# Interface mutations in a minibinder against a GyrI-like protein

The target was the GyrI-like domain-containing protein of *Clostridium innocuum*.

Target sequence: MHTNVTIKSIPRCLVVSIRELIPDYYAEEMLWEKLSDFARQHRVDCSPTTFSIYHDEDYREANVDVELCLPVKKAIRDCDGFQCREVEEEPLMASLMVYGDFSNISAAYQSFAKWLETNRQYEMKGANRQMIHSGPWNEEDAGSYLTELQIPLRMLNKY

Starting binder sequence: MKKFNEEEFKDLFELIDSLMDEKDKKSYKKFVKKIAEKNPEIRELIKEIGKNTKLNDKARLNLIKLVVFGEVIAEAKGNKIYERIAKIFGKD

The predicted pose of the binder on its target:
């Protein structure tokens, strides 16, 4: 059982991003292809810091709102469906590290749900994120992948 | 394996009926049924969350939605999908 949830502050971040309503979560690869083309054309390194934001509150089966964000040091002009914007800070970000194959992501979300059931001072807010720190583009062995799940929280019951 | 039983998930269906938009209710119930039939651990967890009266209705539904999302995204991100895009970002 993975119960290692940490709370951290995520600072404001300047990104180049593409955000689209896509048929389903399987279609996320369309956005990665567009990001790859953009990064190659503009000579921007998009790994390993690229992250996904999943904007739907209801986590729908279809017509899902997904954004891929590539952190950059300097603003770039909007073009080719990409925009340069700041992703706002998140002072209470729940963070889970998922080691190994991406199939382990489901168990990590299950573990987080169980954790939140016993940490009722917190409530999920906003869009969750996934950051692939180590993946197929920089690791030969799936056992060495490292994915960070990020779920923004707010504190409940100030009274 | 074991087919989805609506009585078994009465608490969840009441949450969906009370909190979700009318046009989304049926499709989401069908979606959750598919996921629960495929994954026994998910099936049991969403039942447990749905019955957890220590959480308010919206909190329960949102956790169930997260659990369902996690299964779908893990399936979508399986190593086979990312193997295809690894060459796009990789050192090659």
């Amino acid at each position: 059982m993975h119960t290692n949830v940490t709370i951290k502050s995520i600072p404001r971040c300047l990104v180049v991003s593409i955000r689209e309503l896509i048929p389903d979560y399987y279609a996320e690869e369309m956005l990665w292809e567009k990001l790859s083309d953009f990064a190659r054309q503009h000579r921007v390194d998009c790994s390993p810091t690229t992250f996904s934001i999943y904007h739907d509150e209801d986590y729908r089966e279809a017509n899902v709102d997904v954004e891929l964000c590539l952190p950059v040091k300097k603003a770039i002009r909007d073009c080719d469906g990409f925009q340069c914007r700041e992703v706002e800070e998140e002072p209470l970000m729940a963070s889970l590290m998922v080691y190994g194959d991406f199939s382990n992501i489901s168990a990590a979300y299950q573990s987080f749900a169980k954790w939140l059931e016993t940490n009722r001072q917190y409530e999920m807010k906003g869009a969750n994120r996934q950051m692939i720190h180590s993946g197929p583009w920089n690791e030969e062995d799936a056992g060495s992948y490292l994915t960070e799940l990020q779920i923004p929280l707010r504190m409940l019951n100030k009274y | 394996m074991k087919k989805f039983n609506e009585e078994e998930f009465k608490d969840l269906f009441e949450l969906i009926d009370s909190l979700m938009d009318e046009k989304d209710k049926k499709s989401y119930k069908k979606f959750v049924k598919k996921i629960a039939e495929k994954n026994p651990e998910i099936r049991e967890l969403i039942k447990e969350i749905g019955k957890n009266t220590k959480l308010n209705d919206k909190a329960r539904l949102n956790l169930i939605k997260l659990v369902v999302f996690g299964e779908v995204i893990a399936e979508a991100k399986g190593n086979k999908i990312y193997e295809r895009i690894a060459k796009i970002f990789g050192k090659d």

Every structure and binding outcome described here was predicted computationally rather than measured.

## Binder helices 4 and 5 and the surface around target Trp32

The first mutant, Glu71Arg/Tyr82Phe/Gly90Leu, was predicted to be neutral, so the starting design remained the template, the best design so far on which each mutant was built. Without its hydroxyl, binder residue 82 still lay against target Trp32, Phe102 and Ile132, but exchanged Trp137 for Glu29, while binder Leu90 reached Trp137. Arg71 gave up a hydrogen bond to target Ser106. These gains and losses may have cancelled out.

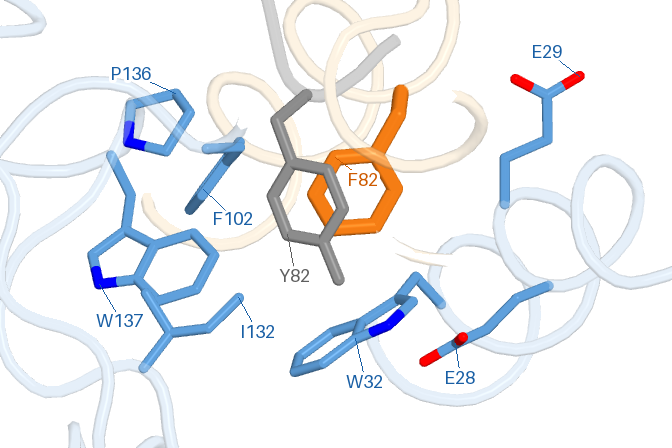
Tyr82Phe, with the old side chain gray, the new one orange and target residues, including Trp32, Phe102 and Trp137, blue. These views use one predicted model apiece and draw its polar contacts as dashes; some don't hold up in repeat predictions, and the text doesn't count them.

Tyr28Phe/Ala76Met/Lys77Leu/Ala86Leu was predicted to improve binding and became the template. Where binder Ala86 had touched only target Pro136, leucine also reached Trp32, Phe102 and Trp137. Leu77 lost a salt bridge to target Glu28 but stayed against Phe102, Met76 extended to Glu28, and binder Phe28 settled against target Tyr59. Fuller nonpolar contact with these aromatic surfaces probably helped, although no single mutation could be credited.

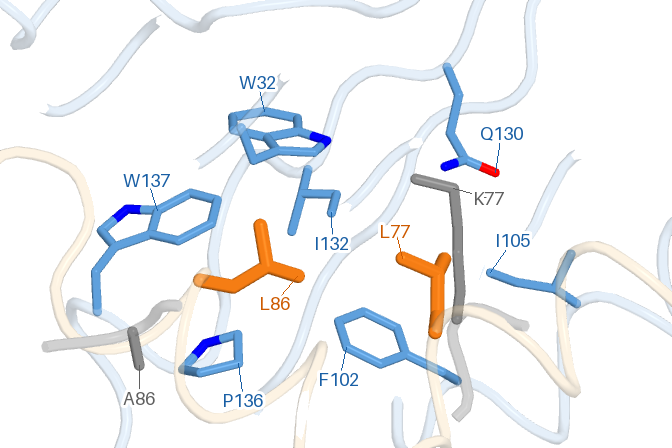
Lys77Leu and Ala86Leu with target Trp32, Phe102, Pro136 and Trp137.

## Binder helix 4 and the target's tyrosines

Leu63Met/Gly70His/Lys87Trp was predicted to be strongly deleterious, and no reliable binding pose emerged. In the template, Leu63 rested against target Ala113 and Leu116, and Lys87 against target Pro136. Binder Gly70 only grazed target Ile105, Ser106 and Tyr109. A histidine ring may not have fitted where the helix approached so closely, but there were no new contacts to confirm this.

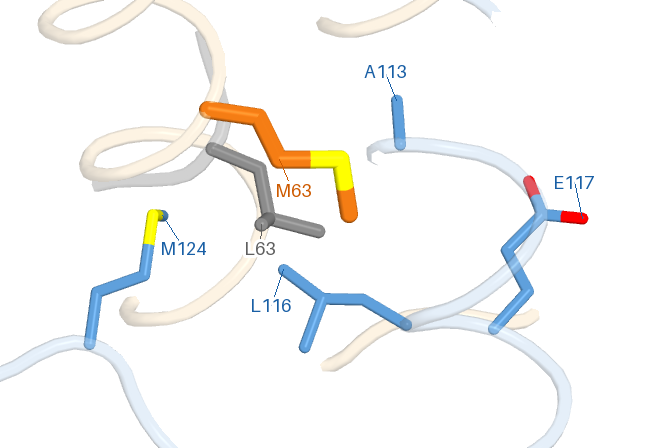
Leu63Met with target Ala113, Leu116, Glu117 and Met124.

Lys65Met/Leu66Glu/Tyr82Met was predicted to impair binding severely, leaving the binder's placement uncertain. Binder Leu66 had occupied a hydrophobic patch formed by target Tyr109, Phe112, Ala113 and Met124, where burying a carboxylate would probably be costly. The methionines also could not reproduce the salt bridge from Lys65 to target Asp58 or the hydrogen bonds from Tyr82 to target Glu28 and Trp32.

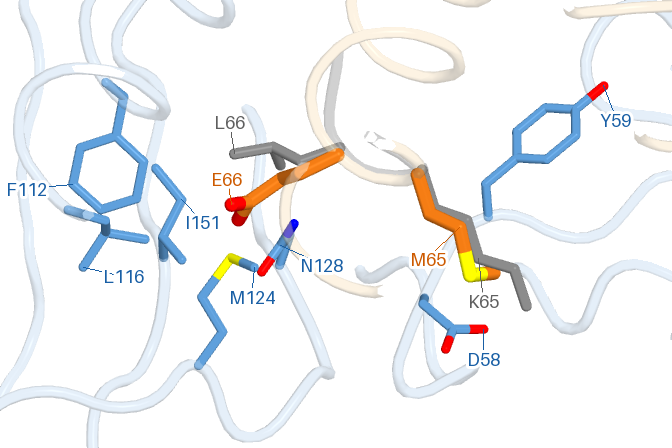
Leu66Glu and Lys65Met, laid onto the template's pose, with target Asp58, Tyr59, Phe112 and Met124.

For Phe69Leu/Glu71Gln/Ile81Leu/Lys87Glu, the predicted effect was deleterious. Binder Phe69 had nestled among target Tyr25, Tyr54, Tyr59 and Tyr109, whereas leucine reached only Tyr25. Gln71 preserved the hydrogen bond to target Ser106, Leu81 engaged target Glu29 and Trp32, and Glu87 let go of target Pro136. Loss of the aromatic ring from the tyrosine cluster seemed the likeliest cost.

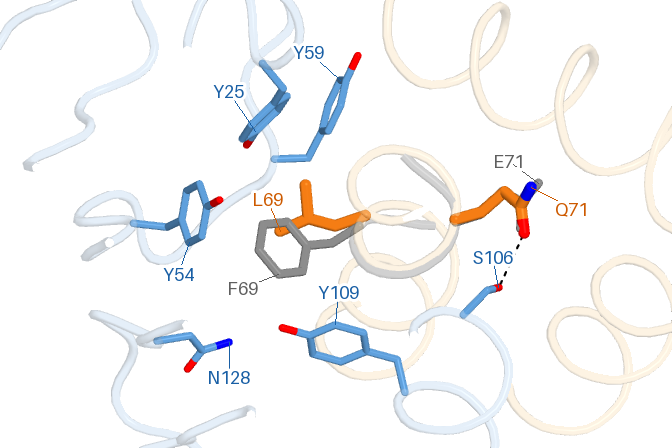
Phe69Leu and Glu71Gln with target Tyr25, Tyr54, Tyr59, Ser106 and Tyr109.

Glu41Lys/Leu55Lys/Leu66Glu/Ile73Lys was predicted to be highly deleterious and yielded no dependable complex. Binder Glu41 had been peripheral, but the other mutations put charges on nonpolar contact residues. Leu55 had lain along target Arg120, which could repel a lysine, and Ile73 against target Tyr25 and Tyr54. The recurrence of Leu66Glu suggested, without isolating the effect, that the hydrophobic patch tolerated charge poorly.

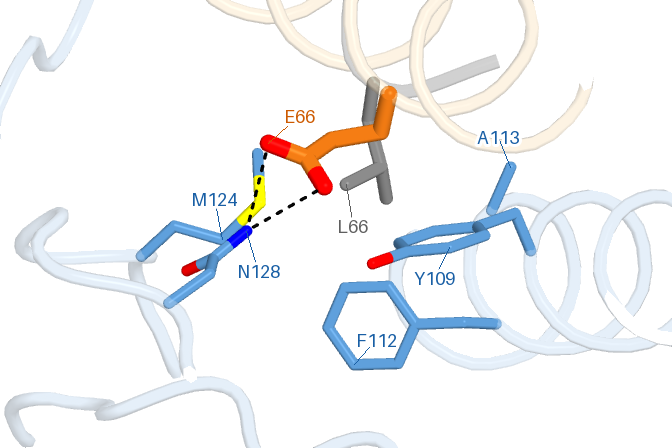
Leu66Glu with target Tyr109, Phe112, Ala113, Met124 and Asn128.

The mutant Glu48Tyr/Lys65Pro/Phe69Ser was predicted to impair binding, and the binder shifted on the target. Tyr48 replaced a like-charge approach to target Glu117 with a hydrogen bond. However, Pro65 lost the salt bridge to target Asp58, and Ser69 retained only Tyr54 of the target's tyrosines, adding a backbone hydrogen bond to Gln130. These losses, perhaps with strain from proline in helix 4, apparently outweighed any gain.

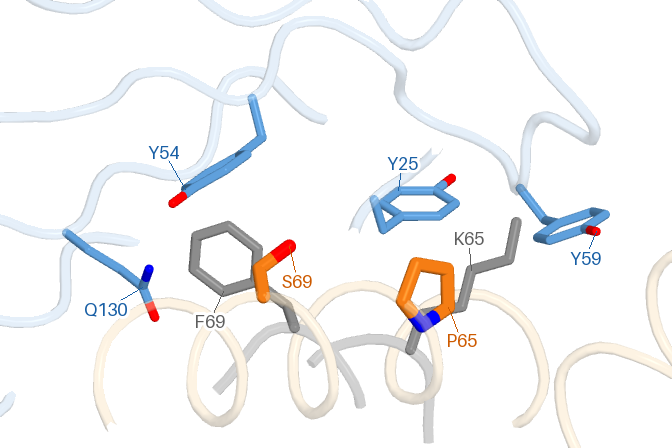
Phe69Ser and Lys65Pro, with the old binder laid onto the new pose, beside target Tyr25, Tyr54, Tyr59 and Gln130.

## The binder's C-terminal end and the patch around target Met124

Ile81Asp/Phe89Leu/Asp92Asn was predicted to be beneficial and was carried forward as the template. Leu89 stayed against target Trp32 and Ser36, exchanging Leu35 and Thr50 for Cys46, and binder residue 92 remained marginal. Asp81 lay against target Glu29, a like-charge pairing that would ordinarily be unfavorable. The contacts therefore did not readily explain the improvement.

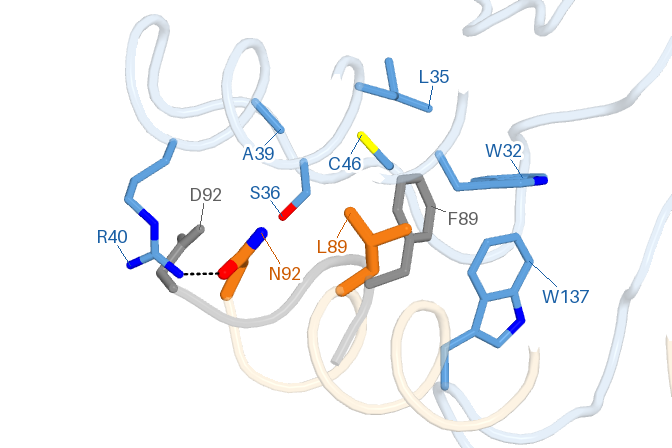
Phe89Leu and Asp92Asn with target Trp32, Ser36, Arg40 and Cys46.

With Leu55Asp/Leu66Asn/Met76Ala, binding was predicted to be greatly impaired. Asn66 formed a hydrogen bond to target Asn128 but withdrew from Phe112 and Ala113, suggesting that even an uncharged polar group suited this patch poorly. Asp55 gained a salt bridge to target Arg120 at the price of approaching the acidic Glu117, and Ala76 no longer reached target Glu28.

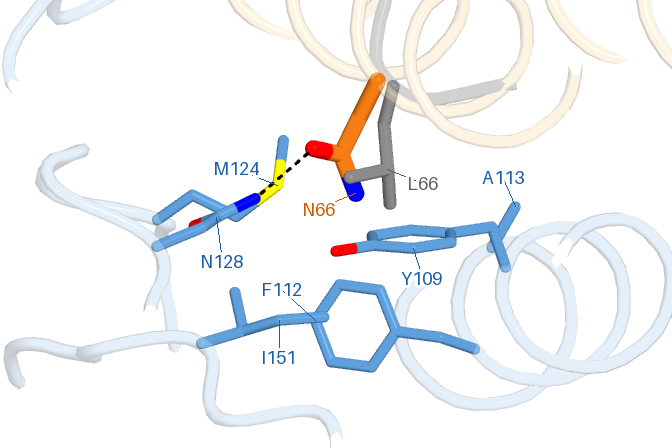
Leu66Asn with target Tyr109, Phe112, Ala113, Met124 and Asn128.

Glu71Gln/Asp81His/Lys87Val was predicted to be deleterious. His81 traded the like-charge contact with target Glu29 for a hydrogen bond to Glu33, while Gln71 and Val87 maintained the contacts with target Ser106 and Pro136, respectively. These changes looked harmless or even favorable, leaving the outcome unexplained.

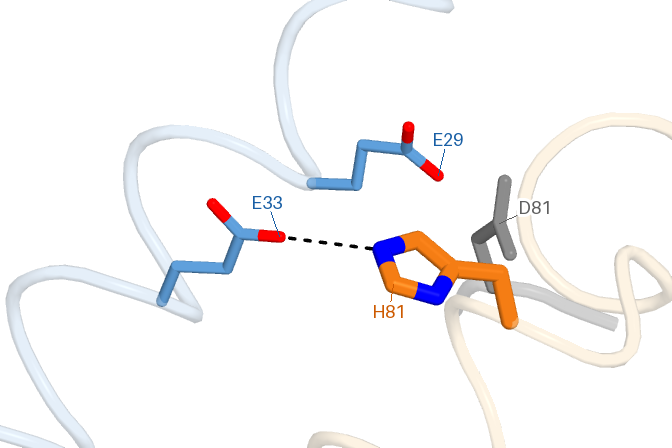
Asp81His with target Glu29 and Glu33.

## The contact faces of binder helices 4 and 5

Leu55Pro/Met76Pro/Leu77Phe was predicted to impair binding sharply. Phe77 extended beyond target Phe102 to Ile105 and Ile132, but Pro55 lost target Arg120, and Pro76 exchanged target Glu28 for Tyr25. The hydrogen bond from binder Asn52 to target Glu117 also disappeared. Because proline restricts the backbone and lacks an amide hydrogen, it may have distorted both helix 4 and the preceding loop.

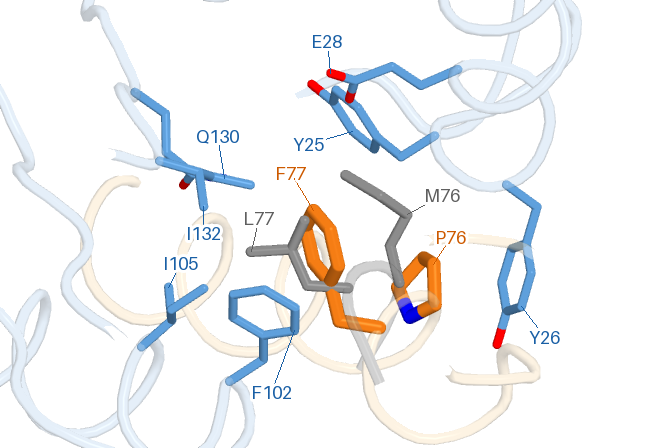
Leu77Phe and Met76Pro with target Tyr25, Tyr26, Phe102, Ile105 and Ile132.

The prediction for Gly70Gln/Glu71Arg/Leu89Val was strongly deleterious. Gln70 pressed against target Tyr109 and hydrogen-bonded to it, while Arg71 and Val89 kept their predecessors' partners. Elsewhere, binder Ile42 and Leu45 lost contact with target Gln110 and Lys114, respectively. A side chain at position 70 may have wedged the surfaces apart, although its effect was not tested alone.

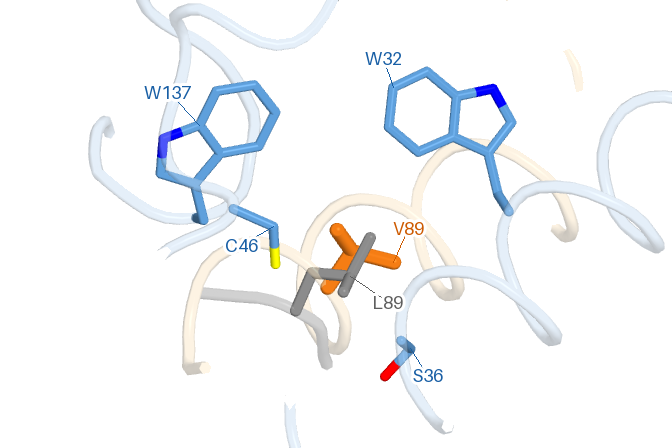
Leu89Val with target Trp32, Ser36, Cys46 and Trp137.

Lys65Arg/Phe69Val/Leu86Glu was predicted to impair binding severely. Arg65 conserved the salt bridge to target Asp58, making the other mutations the likelier causes. Val69 touched only Tyr59 of the target's tyrosine cluster, and Glu86 kept target Trp137 but lost Trp32 and Pro136. Both helices thus gave up nonpolar contact with aromatic parts of the target.

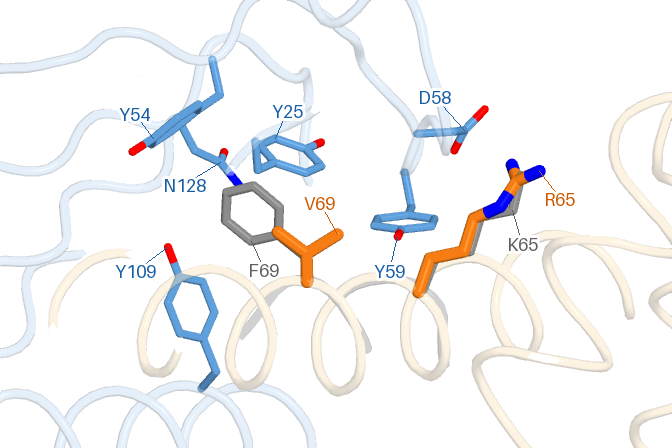
Phe69Val and Lys65Arg with target Tyr25, Tyr54, Asp58, Tyr59 and Tyr109.

Asn52Gly/Phe69Ala/Gly70Asp was predicted to be highly deleterious, and the binder could not be placed reliably. The mutations removed the side chain that had hydrogen-bonded to target Glu117 and the ring that had filled the tyrosine cluster. Asp70 also brought bulk and charge to a position close to target Ile105 and Tyr109. Any of these changes could have contributed.

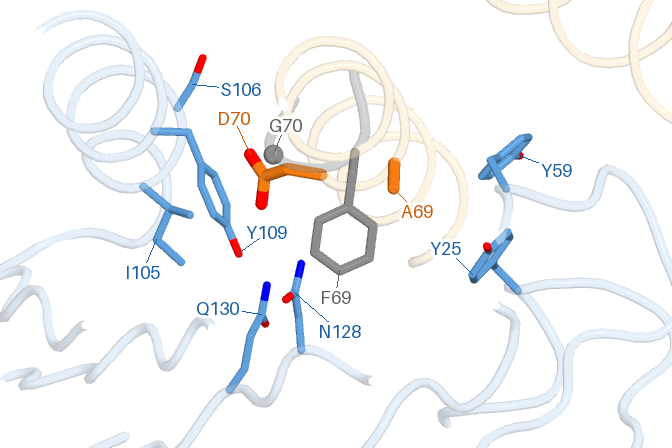
Phe69Ala and Gly70Asp with target Tyr25, Tyr59, Ile105, Ser106 and Tyr109.

In Phe28Ala/Ala74Leu/Leu89Pro, binding was predicted to be greatly impaired. Binder Ala28 lost target Tyr59, and Pro89 disengaged from target Trp32, Ser36 and Cys46, possibly by disturbing the end of helix 5. Leu74 touched target Ser103 as well as Ser106, but this apparently did not compensate, and its bulk may have crowded the interface.

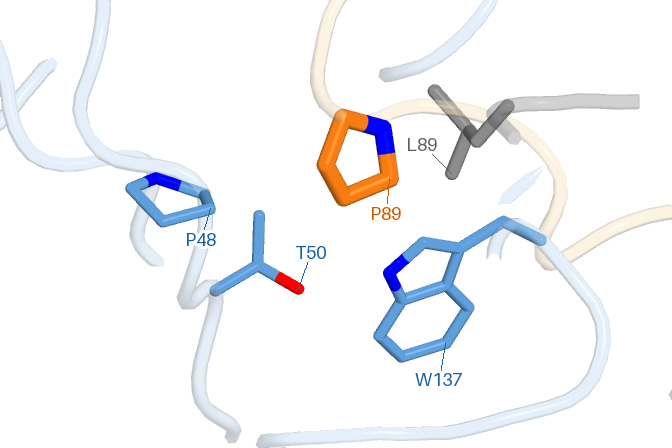
Leu89Pro, with the old binder laid onto the new pose, beside target Pro48, Thr50 and Trp137.

## The interface as a whole

The best design overall carried Tyr28Phe/Ala76Met/Lys77Leu together with Ile81Asp/Ala86Leu/Phe89Leu/Asp92Asn, accumulated over the two accepted mutants. It was predicted to bind better than the starting design, and its interface was modelled with confidence.

Final binder sequence: MKKFNEEEFKDLFELIDSLMDEKDKKSFKKFVKKIAEKNPEIRELIKEIGKNTKLNDKARLNLIKLVVFGEVIAEMLGNKDYERILKILGKN

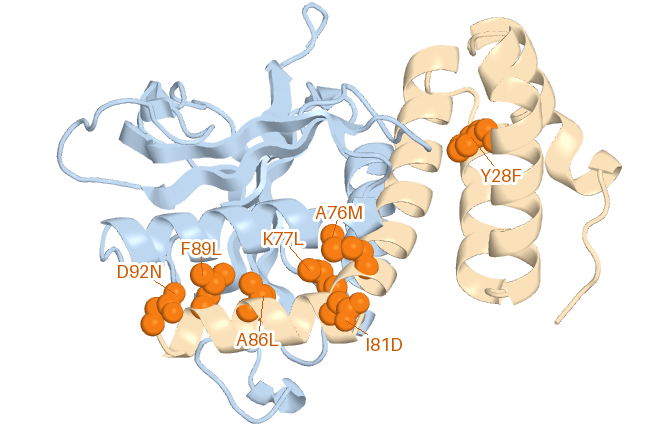
The final complex, with the target pale blue, the binder pale orange and side chains that differ from the start as orange spheres.

Because mutations always came in groups, the preferences of individual positions remained inferences. On binder helix 4, the predictions favored leucine at 66 for the target's patch around Phe112 and Met124, an aromatic ring at 69 for its tyrosine cluster, and glycine at 70, where space appeared limited. Around this core they favored nonpolar binder side chains: Phe28 against target Tyr59, Ile73 against Tyr25 and Tyr54, Met76 against Tyr26, and Leu77 against Phe102. On helix 5, leucines at 86 and 89 suited the surface around target Trp32. Polar support came from a basic residue at binder position 65 facing target Asp58, and from hydrogen bonds made by binder Asn52, Glu71 and Tyr82.

The predictions disfavored mutants with polar or charged residues at binder position 66, smaller residues at 69, larger ones at 70, charge at 73 or 86, or proline in the contacting helices. New hydrogen bonds and salt bridges did not rescue predicted binding when the nonpolar contacts of positions 66 or 69 were eroded.